User: I have a minibinder of 63 residues, and its target is a DUF2461 domain-containing protein from Bacteroidota.

Target: MQPIHTRTIDFLSNLKANNSREWFNSNRNEYEFARQNFANFTNTLIASIKSFDQSIGTLEAKDCTFRIYRDVRFSPNKAPYKTNMGAYISRGGKKSLFAGYYFHLEPKESFISGGIYMPEPSVLRVIRSDIETYHERFIDIVEAKSFKSTFQSLGFESLKKVPKGFSADSPVAEYLKLKHFTPMHKLSNQTVLSDSLLDYTVEVYKKMLPLIEFLNEAIEHGHS

Starting design: MLKKLKKEYREALEEFREDFKIYAESSRYNNKDGFFSYDLKYDMLELNMKMFFLKKEIEELLQ

This is the structural model for those sequences.
């Protein structure tokens, strides 16, 4: 049984090719199928993640998934709908200040990610403090062979200089420049449509877990 | 192929810049929760990820 049905990918592909309110309204049944399929998959991810990270607590797909509508008011692209579905699984749901687990479903452009994106300045400061203080542990996590072979990136935006309050001589100076901590693992459509997608994704999340724990411990340290 | 990739990159960048302006403005005027900008924050993540993969593809073609 495919966790993500071919019909769901077909809907997203067809939406990309026909991104108008008229087409969407005429194909609402296909949207509702896709939405429910992704919600069911998200619920199975939540249950599986709880087996190795109980900190996420009680969540449902609705706490973790995002809207299909785009805000096009200021965009040069006026297409009204996203051509992807995403879920962010973290304690407290998608509005959490904590690091979590992310799944992005988009035909040909699906990926697994997580960590923390654009944390508030006070949160980023406590994360950086722990990275500098516990640099050996941080390095052991992100430079492990299994981590590096799994994730194509740890983050994609950096400051030019080590931020104020941190040492340019630190062995983690380059990591301190990161604005986000978002390990990424690209998915092929073949993997997305496979019967093993859930197990595959859970194994990727398990490899991410040491970083998630590090980040969340840092956030907890800063609030204690 | 390269021309298409560069066009997609520029469009994503323009959209990201507009989203960031809105996000930064709402963060400055947010109440203590800051939740007004949450969907926008993850829209920006999607755009950053798209730009990252496009940049890698462009660099591979230029090598």
């Amino acid at each position: 049984m495919q966790p993500i049905h071919t019909r769901t990918i077909d809907f997203l592909s067809n939406l990309k090719a026909n991104n108008s309110r008229e087409w969407f309204n005429s194909n609402r049944n296909e949207y509702e199928f896709a939405r429910q399929n992704f919600a069911n998959f998200t619920n199975t991810l939540i249950a599986s993640i709880k087996s190795f990270d109980q900190s996420i607590g009680t969540l449902e797909a609705k706490d973790c998934t995002f809207r299909i509508y785009r805000d096009v008011r200021f965009s040069p692209n006026k297409a009204p709908y996203k051509t992807n579905m995403g879920a962010y699984i973290s304690r407290g749901g998608k509005k959490s200040l904590f690091a979590g687990y992310y799944f992005h479903l988009e035909p040909k452009e699906s990926f697994i990610s997580g960590g923390i994106y654009m944390p508030e300045p006070s949160v980023l400061r406590v994360i950086r403090s722990d990275i500098e203080t516990y640099h050996e542990r941080f390095i052991d996590i992100v430079e492990a062979k299994s981590f590096k072979s799994t994730f194509q990136s740890l983050g994609f935006e950096s400051l030019k200089k080590v931020p104020k309050g941190f040492s340019a001589d630190s062995p983690v100076a380059e990591y301190l420049k990161l604005k986000h901590f978002t390990p990424m693992h690209k998915l092929s459509n073949q993997t997305v449509l496979s019967d093993s997608l859930l197990d595959y994704t859970v194994e990727v999340y398990k490899k991410m877990l040491p970083l998630i724990e590090f980040l969340n411990e840092a956030i907890e340290h800063g609030h204690s | 192929m390269l021309k298409k990739l560069k066009k997609e990159y520029r469009e994503a960048l323009e959209e990201f810049r507009e989203d960031f302006k809105i996000y930064a403005e709402s963060s400055r005027y947010n109440n203590k929760d800051g939740f007004f900008s949450y969907d926008l924050k993850y829209d920006m993540l999607e755009l950053n990820m798209k730009m990252f993969f496009l940049k890698k593809e462009i660099e591979e073609l230029l090598q």

How does the binder sit?

Reply: The structures and binding effects described here are predicted by computation, not measured in a laboratory. The binder's second helix supplies most of the interface. Its Tyr42 rests against target Phe66 and Tyr88, its Lys41 against target Tyr117 and Met118, and its Leu45, Met49, Phe52 and Phe53 cover a largely nonpolar surface that includes target Tyr102, Phe111, Phe156 and Met184. Binder Asp39, Asp43 and Glu46 form salt bridges with target Arg67 or Lys82. The first helix reaches target Met118 and the loop around target Phe74.

User: What happens with Glu18Asp and Lys41Glu in the binder?

Reply: This candidate is expected to reduce affinity sharply. Originally, Glu18 touches target Phe74, and Lys41 hydrogen bonds to the backbone of target Tyr117 and Met118. The altered binder cannot be placed reliably, so its contacts are unknown. Glutamate's side chain cannot donate those hydrogen bonds, though either substitution could contribute.

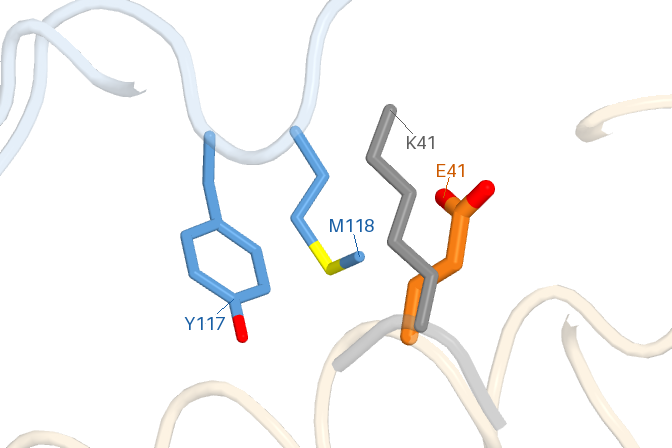
Lys41Glu beside target Tyr117 and Met118, with the old side chain gray, the new one orange and target residues blue. The close-ups each come from a single predicted structure, whose polar contacts are dashed; a bond that most other predictions lack is treated as absent in the text.

User: What about Glu15Asp with Met49Gln?

Reply: Reduced affinity is expected. Asp15 loses the salt bridge that Glu15 makes with target Arg70. Gln49 still meets target Phe111, Phe156 and Met184, but a polar amide probably suits those greasy neighbours less than methionine does. The two effects cannot be separated.

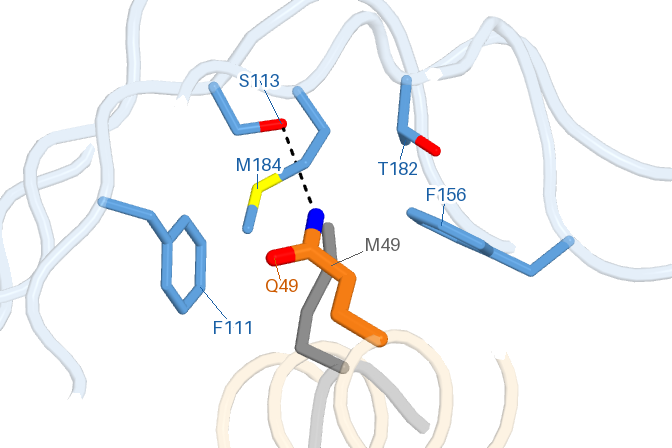
Met49Gln among target Phe111, Phe156 and Met184.

User: And Glu14Val with Lys41Ser?

Reply: The pair is expected to lower affinity. Val14 only grazes target Pro76, where Glu14 rests. Ser41 gives up lysine's backbone hydrogen bonds and its contact with target Met118, and scarcely reaches target Tyr117. Both replacements may simply be too short.

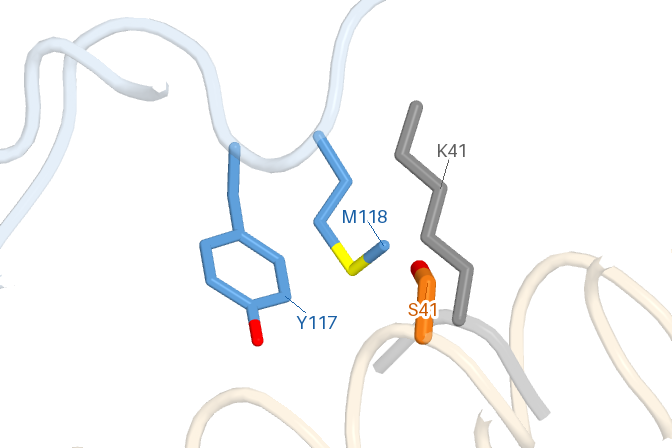
Lys41Ser next to target Tyr117 and Met118.

User: How do Glu15Tyr and Phe53Glu fare?

Reply: Predicted affinity stays about level. Tyr15 exchanges the salt bridge to target Arg70 for contact with target Pro76 and Asn77. Glu53 forms a salt bridge with target Lys186, replacing phenylalanine's packing against that residue and target Met184. Gains and losses may cancel, and neither substitution is kept.

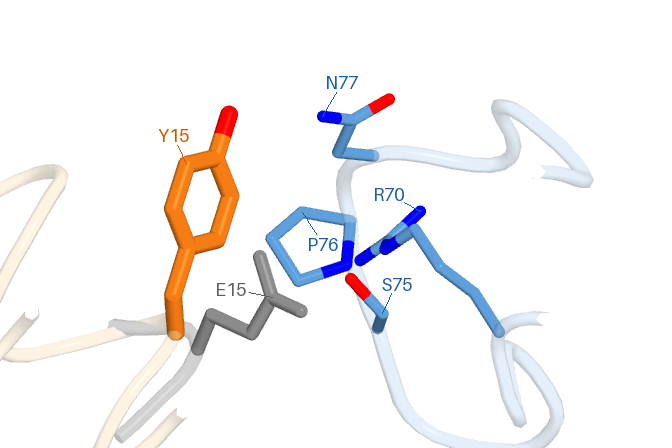
Glu15Tyr near target Arg70, Ser75, Pro76 and Asn77.

User: What do Glu18Pro, Phe35Leu and Tyr42Gly do?

Reply: A large reduction in affinity is expected, and no dependable bound arrangement emerges. Glycine removes the ring lying against target Phe66 and Tyr88, while proline replaces a residue touching target Phe74. Binder Phe35 has no consistent contact to lose. Proline and glycine both tend to destabilize helices, so the fold may suffer too.

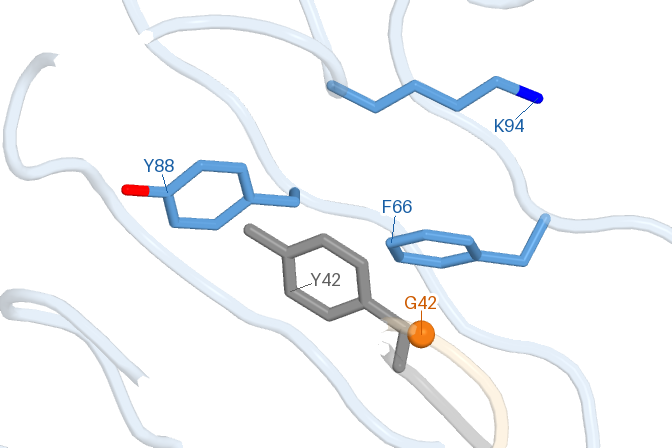
Tyr42Gly facing target Phe66, Tyr88 and Lys94.

User: What about Lys41Leu alone?

Reply: It is expected to leave affinity much the same. Leucine loses the backbone hydrogen bonds yet still lies against target Tyr117 and Met118, and binder Arg28 gains a salt bridge to target Glu120. This suggests that nonpolar reach matters more here than positive charge. The starting design remains the best design so far.

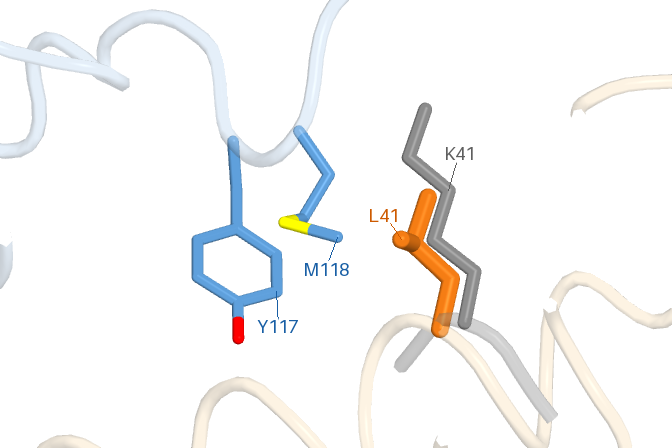
Lys41Leu alongside target Tyr117 and Met118.

User: And Tyr42Phe together with Glu46Gln?

Reply: This candidate is expected to enhance affinity, and it becomes the best design so far. Phe42 retains target Phe66 and Tyr88 and adds target Tyr102. Gln46 gives up a salt bridge to target Lys82 and a hydrogen bond to target Asn84, but keeps target His104 and adds target Phe111. Binder Asp39 now pairs with that lysine. This aromatic surface may prefer losing the hydroxyl, the negative charge, or both.

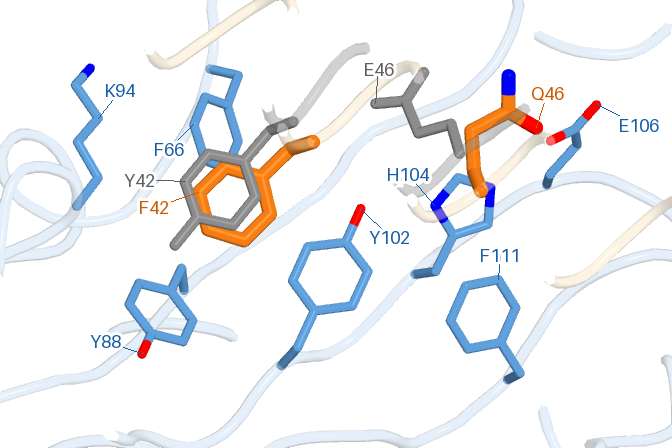
Tyr42Phe and Glu46Gln with target Phe66, Tyr88, Tyr102, His104 and Phe111.

User: From there, what follows from Lys41Asn, Gln46Leu and Phe53Gly?

Reply: Affinity is expected to fall steeply, with no trustworthy placement of the binder. The replaced residues touch separate areas: Lys41 meets target Tyr117 and Met118, Gln46 target His104 and Phe111, and Phe53 target Met184 and Lys186. Disturbing so much of the helix at once may be the cause.

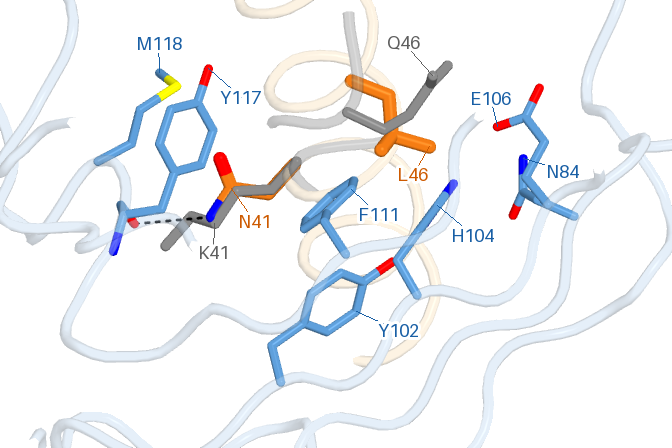
Gln46Leu and Lys41Asn with target His104, Phe111, Tyr117 and Met118.

User: How about Glu15Arg and Tyr38Trp?

Reply: Little change in affinity is expected, so both are left behind. Arg15 loses the salt bridge to target Arg70 and finds no lasting partner. Trp38 keeps tyrosine's contact with target Lys95 and extends to target Leu97, without an evident net benefit.

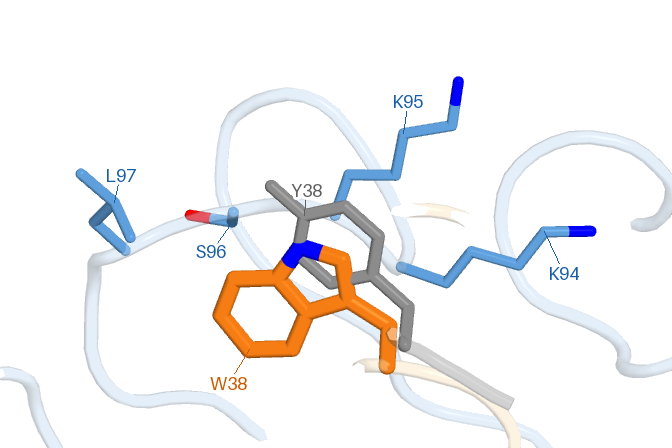
Tyr38Trp by target Lys94, Lys95, Ser96 and Leu97.

User: What does Gln46Arg do by itself?

Reply: Enhanced affinity is expected, and Arg46 joins Phe42 in the best design so far. Arginine stays against target His104 but leaves target Phe111, and binder Glu15 loses its salt bridge. These contacts do not explain the gain. Attraction to nearby target Glu106 is plausible, although no salt bridge to it is predicted.

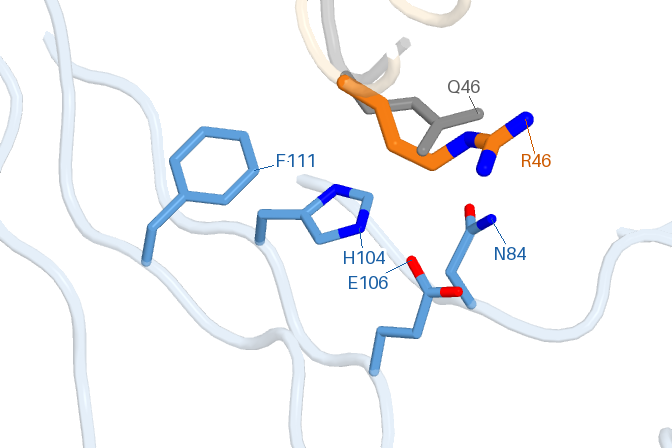
Gln46Arg amid target Asn84, His104, Glu106 and Phe111.

User: And Phe42Trp?

Reply: That substitution is expected to reduce affinity. Tryptophan meets the same target residues, Phe66, Tyr88 and Tyr102. Some contacts appear elsewhere, but binder Leu45 loses target Tyr102 and binder Phe52 loses target Gln152. The larger ring may shift the helix out of its seat.

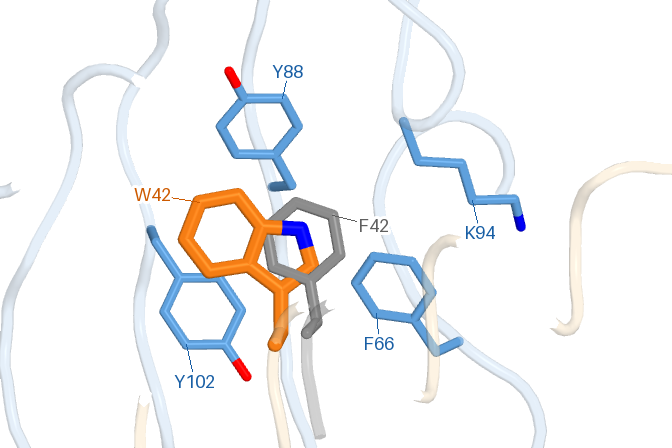
Phe42Trp among target Phe66, Tyr88, Lys94 and Tyr102.

User: What about Phe52Tyr?

Reply: Affinity is expected to hold roughly steady, and Phe52 stays. Tyrosine preserves the packing against target Gln152, Ser153, Phe156 and Met184 and adds a hydrogen bond to that glutamine's backbone. The bond may only repay the cost of taking the hydroxyl out of water.

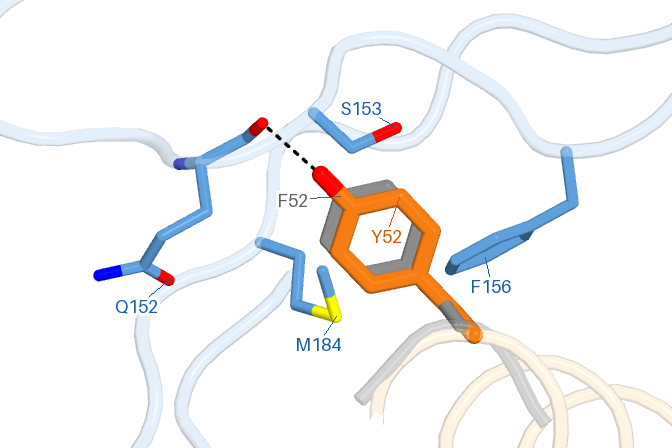
Phe52Tyr with target Gln152, Ser153, Phe156 and Met184.

User: How does the candidate with Lys41Val and Met44His compare?

Reply: Its predicted affinity is lower. Val41 touches target Tyr117 but no longer reaches target Met118. His44 keeps methionine's contacts with both and adds a hydrogen bond to the tyrosine. Valine's short reach would fit the pattern at position 41, though histidine's polarity could also be responsible.

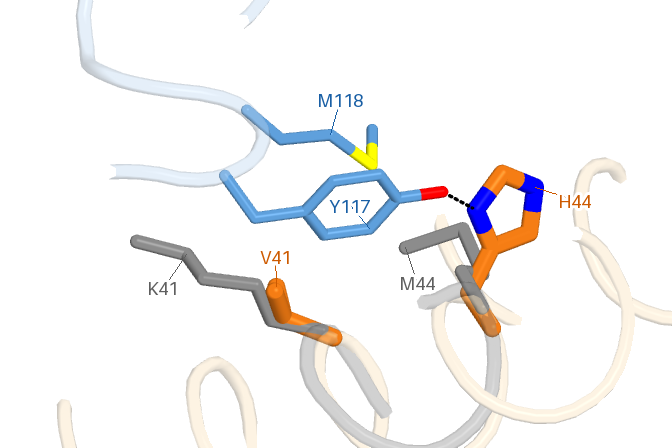
Met44His and Lys41Val beside target Tyr117 and Met118.

User: What is the effect of Arg46Val?

Reply: It is expected to weaken affinity. Valine still touches target His104, but binder Met44 loses target Tyr117 and binder Leu45 loses target Thr182. Salt bridges regained by binder Glu15 and Asp43 apparently do not compensate. Arginine's length, charge or greater helical tendency probably matters.

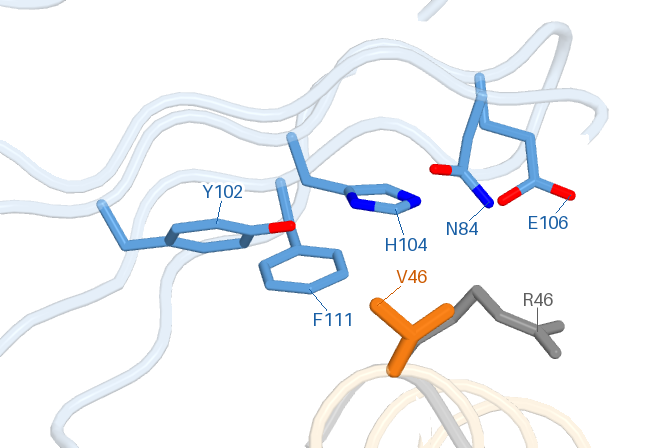
Arg46Val near target Tyr102, His104, Glu106 and Phe111.

User: And Phe16Trp paired with Tyr38Trp?

Reply: No appreciable shift in affinity is expected, and neither is adopted. Trp16 hydrogen bonds to target Tyr117, which Phe16 only brushes. Trp38 stays against target Lys95 but loses tyrosine's hydrogen bond to its backbone. Neither pairing with Trp38 suggests that extra bulk helps there.

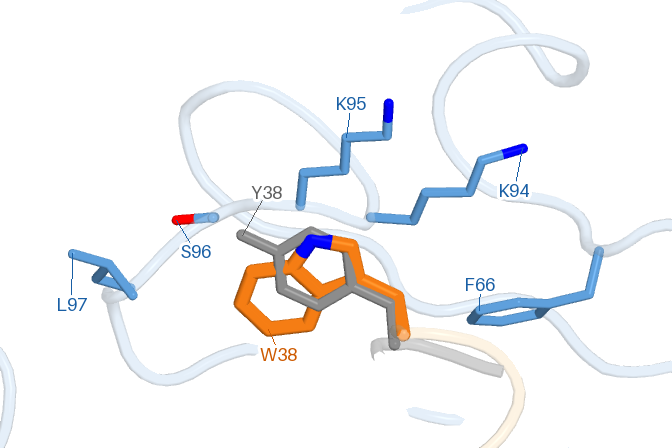
Tyr38Trp with target Phe66, Lys95 and Leu97.

User: What comes of Tyr23Trp, Tyr38Glu and Arg46Asn?

Reply: Together they are expected to reduce affinity. Trp23 maintains contact with target Met118, while Glu38 touches target Lys95 without the former backbone hydrogen bond. Asn46 stays against target His104 and gains hydrogen bonds to it and target Tyr102. Losing arginine may outweigh those bonds, as the valine result suggests, but it is not isolated here.

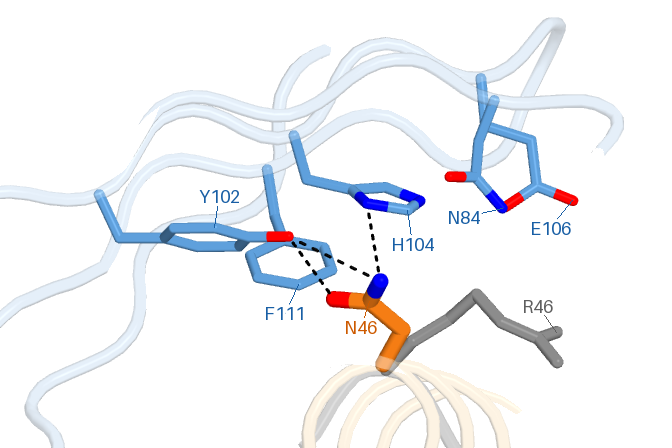
Arg46Asn by target Asn84, Tyr102, His104 and Glu106.

User: How about Phe16Tyr and Asp39Phe?

Reply: A drop in affinity is expected. Tyr16 turns a faint contact with target Glu157 into a hydrogen bond. Phe39 reaches target Phe66 but sacrifices aspartate's salt bridge with target Lys82. Removing that lysine's partner is a plausible cost, though the other substitution may share the blame.

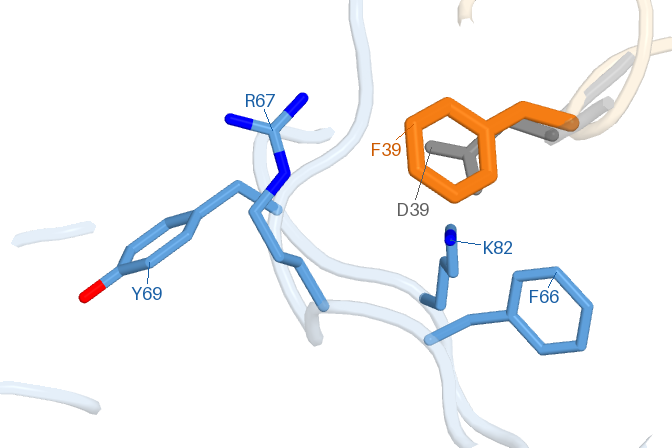
Asp39Phe among target Phe66, Arg67, Tyr69 and Lys82.

User: What happens with Phe20Arg, Tyr23Phe and Tyr38Val?

Reply: These are expected to enhance affinity, and all three carry forward. Arg20 lets go of target Met118, while Phe23 stays against it. Val38 trades tyrosine's packing and hydrogen bond at target Lys95 for contact with target Phe66. The backbone of binder Asp33 now hydrogen bonds to that lysine, and binder Tyr29 and Phe36 meet target Phe74. A smaller residue at position 38 may let this region settle closer, but the credit belongs to the group.

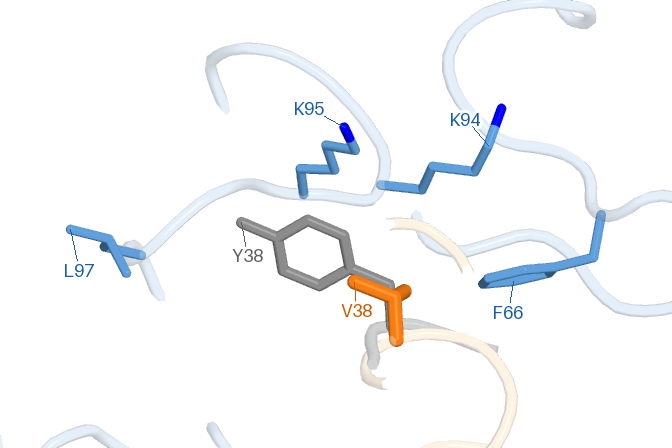
Tyr38Val next to target Phe66, Lys94, Lys95 and Leu97.

User: Which design is best overall?

Reply: It combines Phe20Arg, Tyr23Phe, Tyr38Val, Tyr42Phe and Glu46Arg, the latter reached through glutamine. Its affinity is expected to be greatly enhanced over the start.

Final design: MLKKLKKEYREALEEFREDRKIFAESSRYNNKDGFFSVDLKFDMLRLNMKMFFLKKEIEELLQ

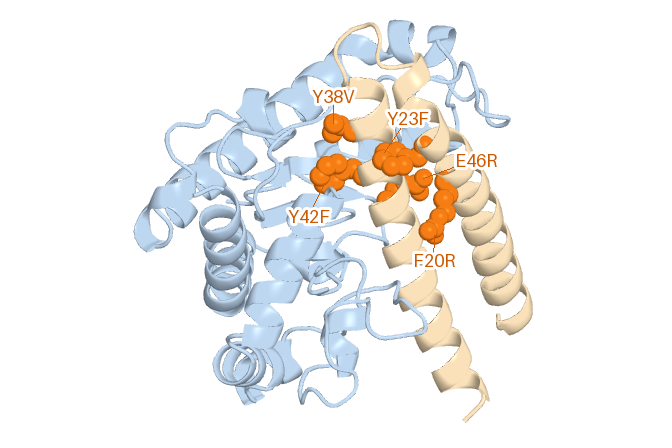
The whole final complex, with the target pale blue, the binder pale orange and side chains that differ from the start as orange spheres.

User: So what does this target want from a binder?

Reply: The predictions favor a helix with a largely nonpolar face. Phenylalanine at binder position 42 suits target Phe66, Tyr88 and Tyr102. Binder Leu45, Met49 and Phe52 continue that face around target Phe156, with tyrosine tolerated at 52, although Leu45 is never varied. Binder position 41 appears to need enough reach to cover target Tyr117 and Met118, which lysine or leucine supplies.

Around that core, they favor arginine at binder position 46 beside target His104 and, less certainly, aspartate at 39 opposite target Lys82. Binder Arg20, Phe23 and Val38 are favored as a set.

They disfavor tryptophan at binder position 42 and valine at 46. Combined substitutions also caution against short or acidic residues at 41, a polar residue at 49, and glycine or proline within the helices. An added hydrogen bond alone is no assurance of higher predicted affinity.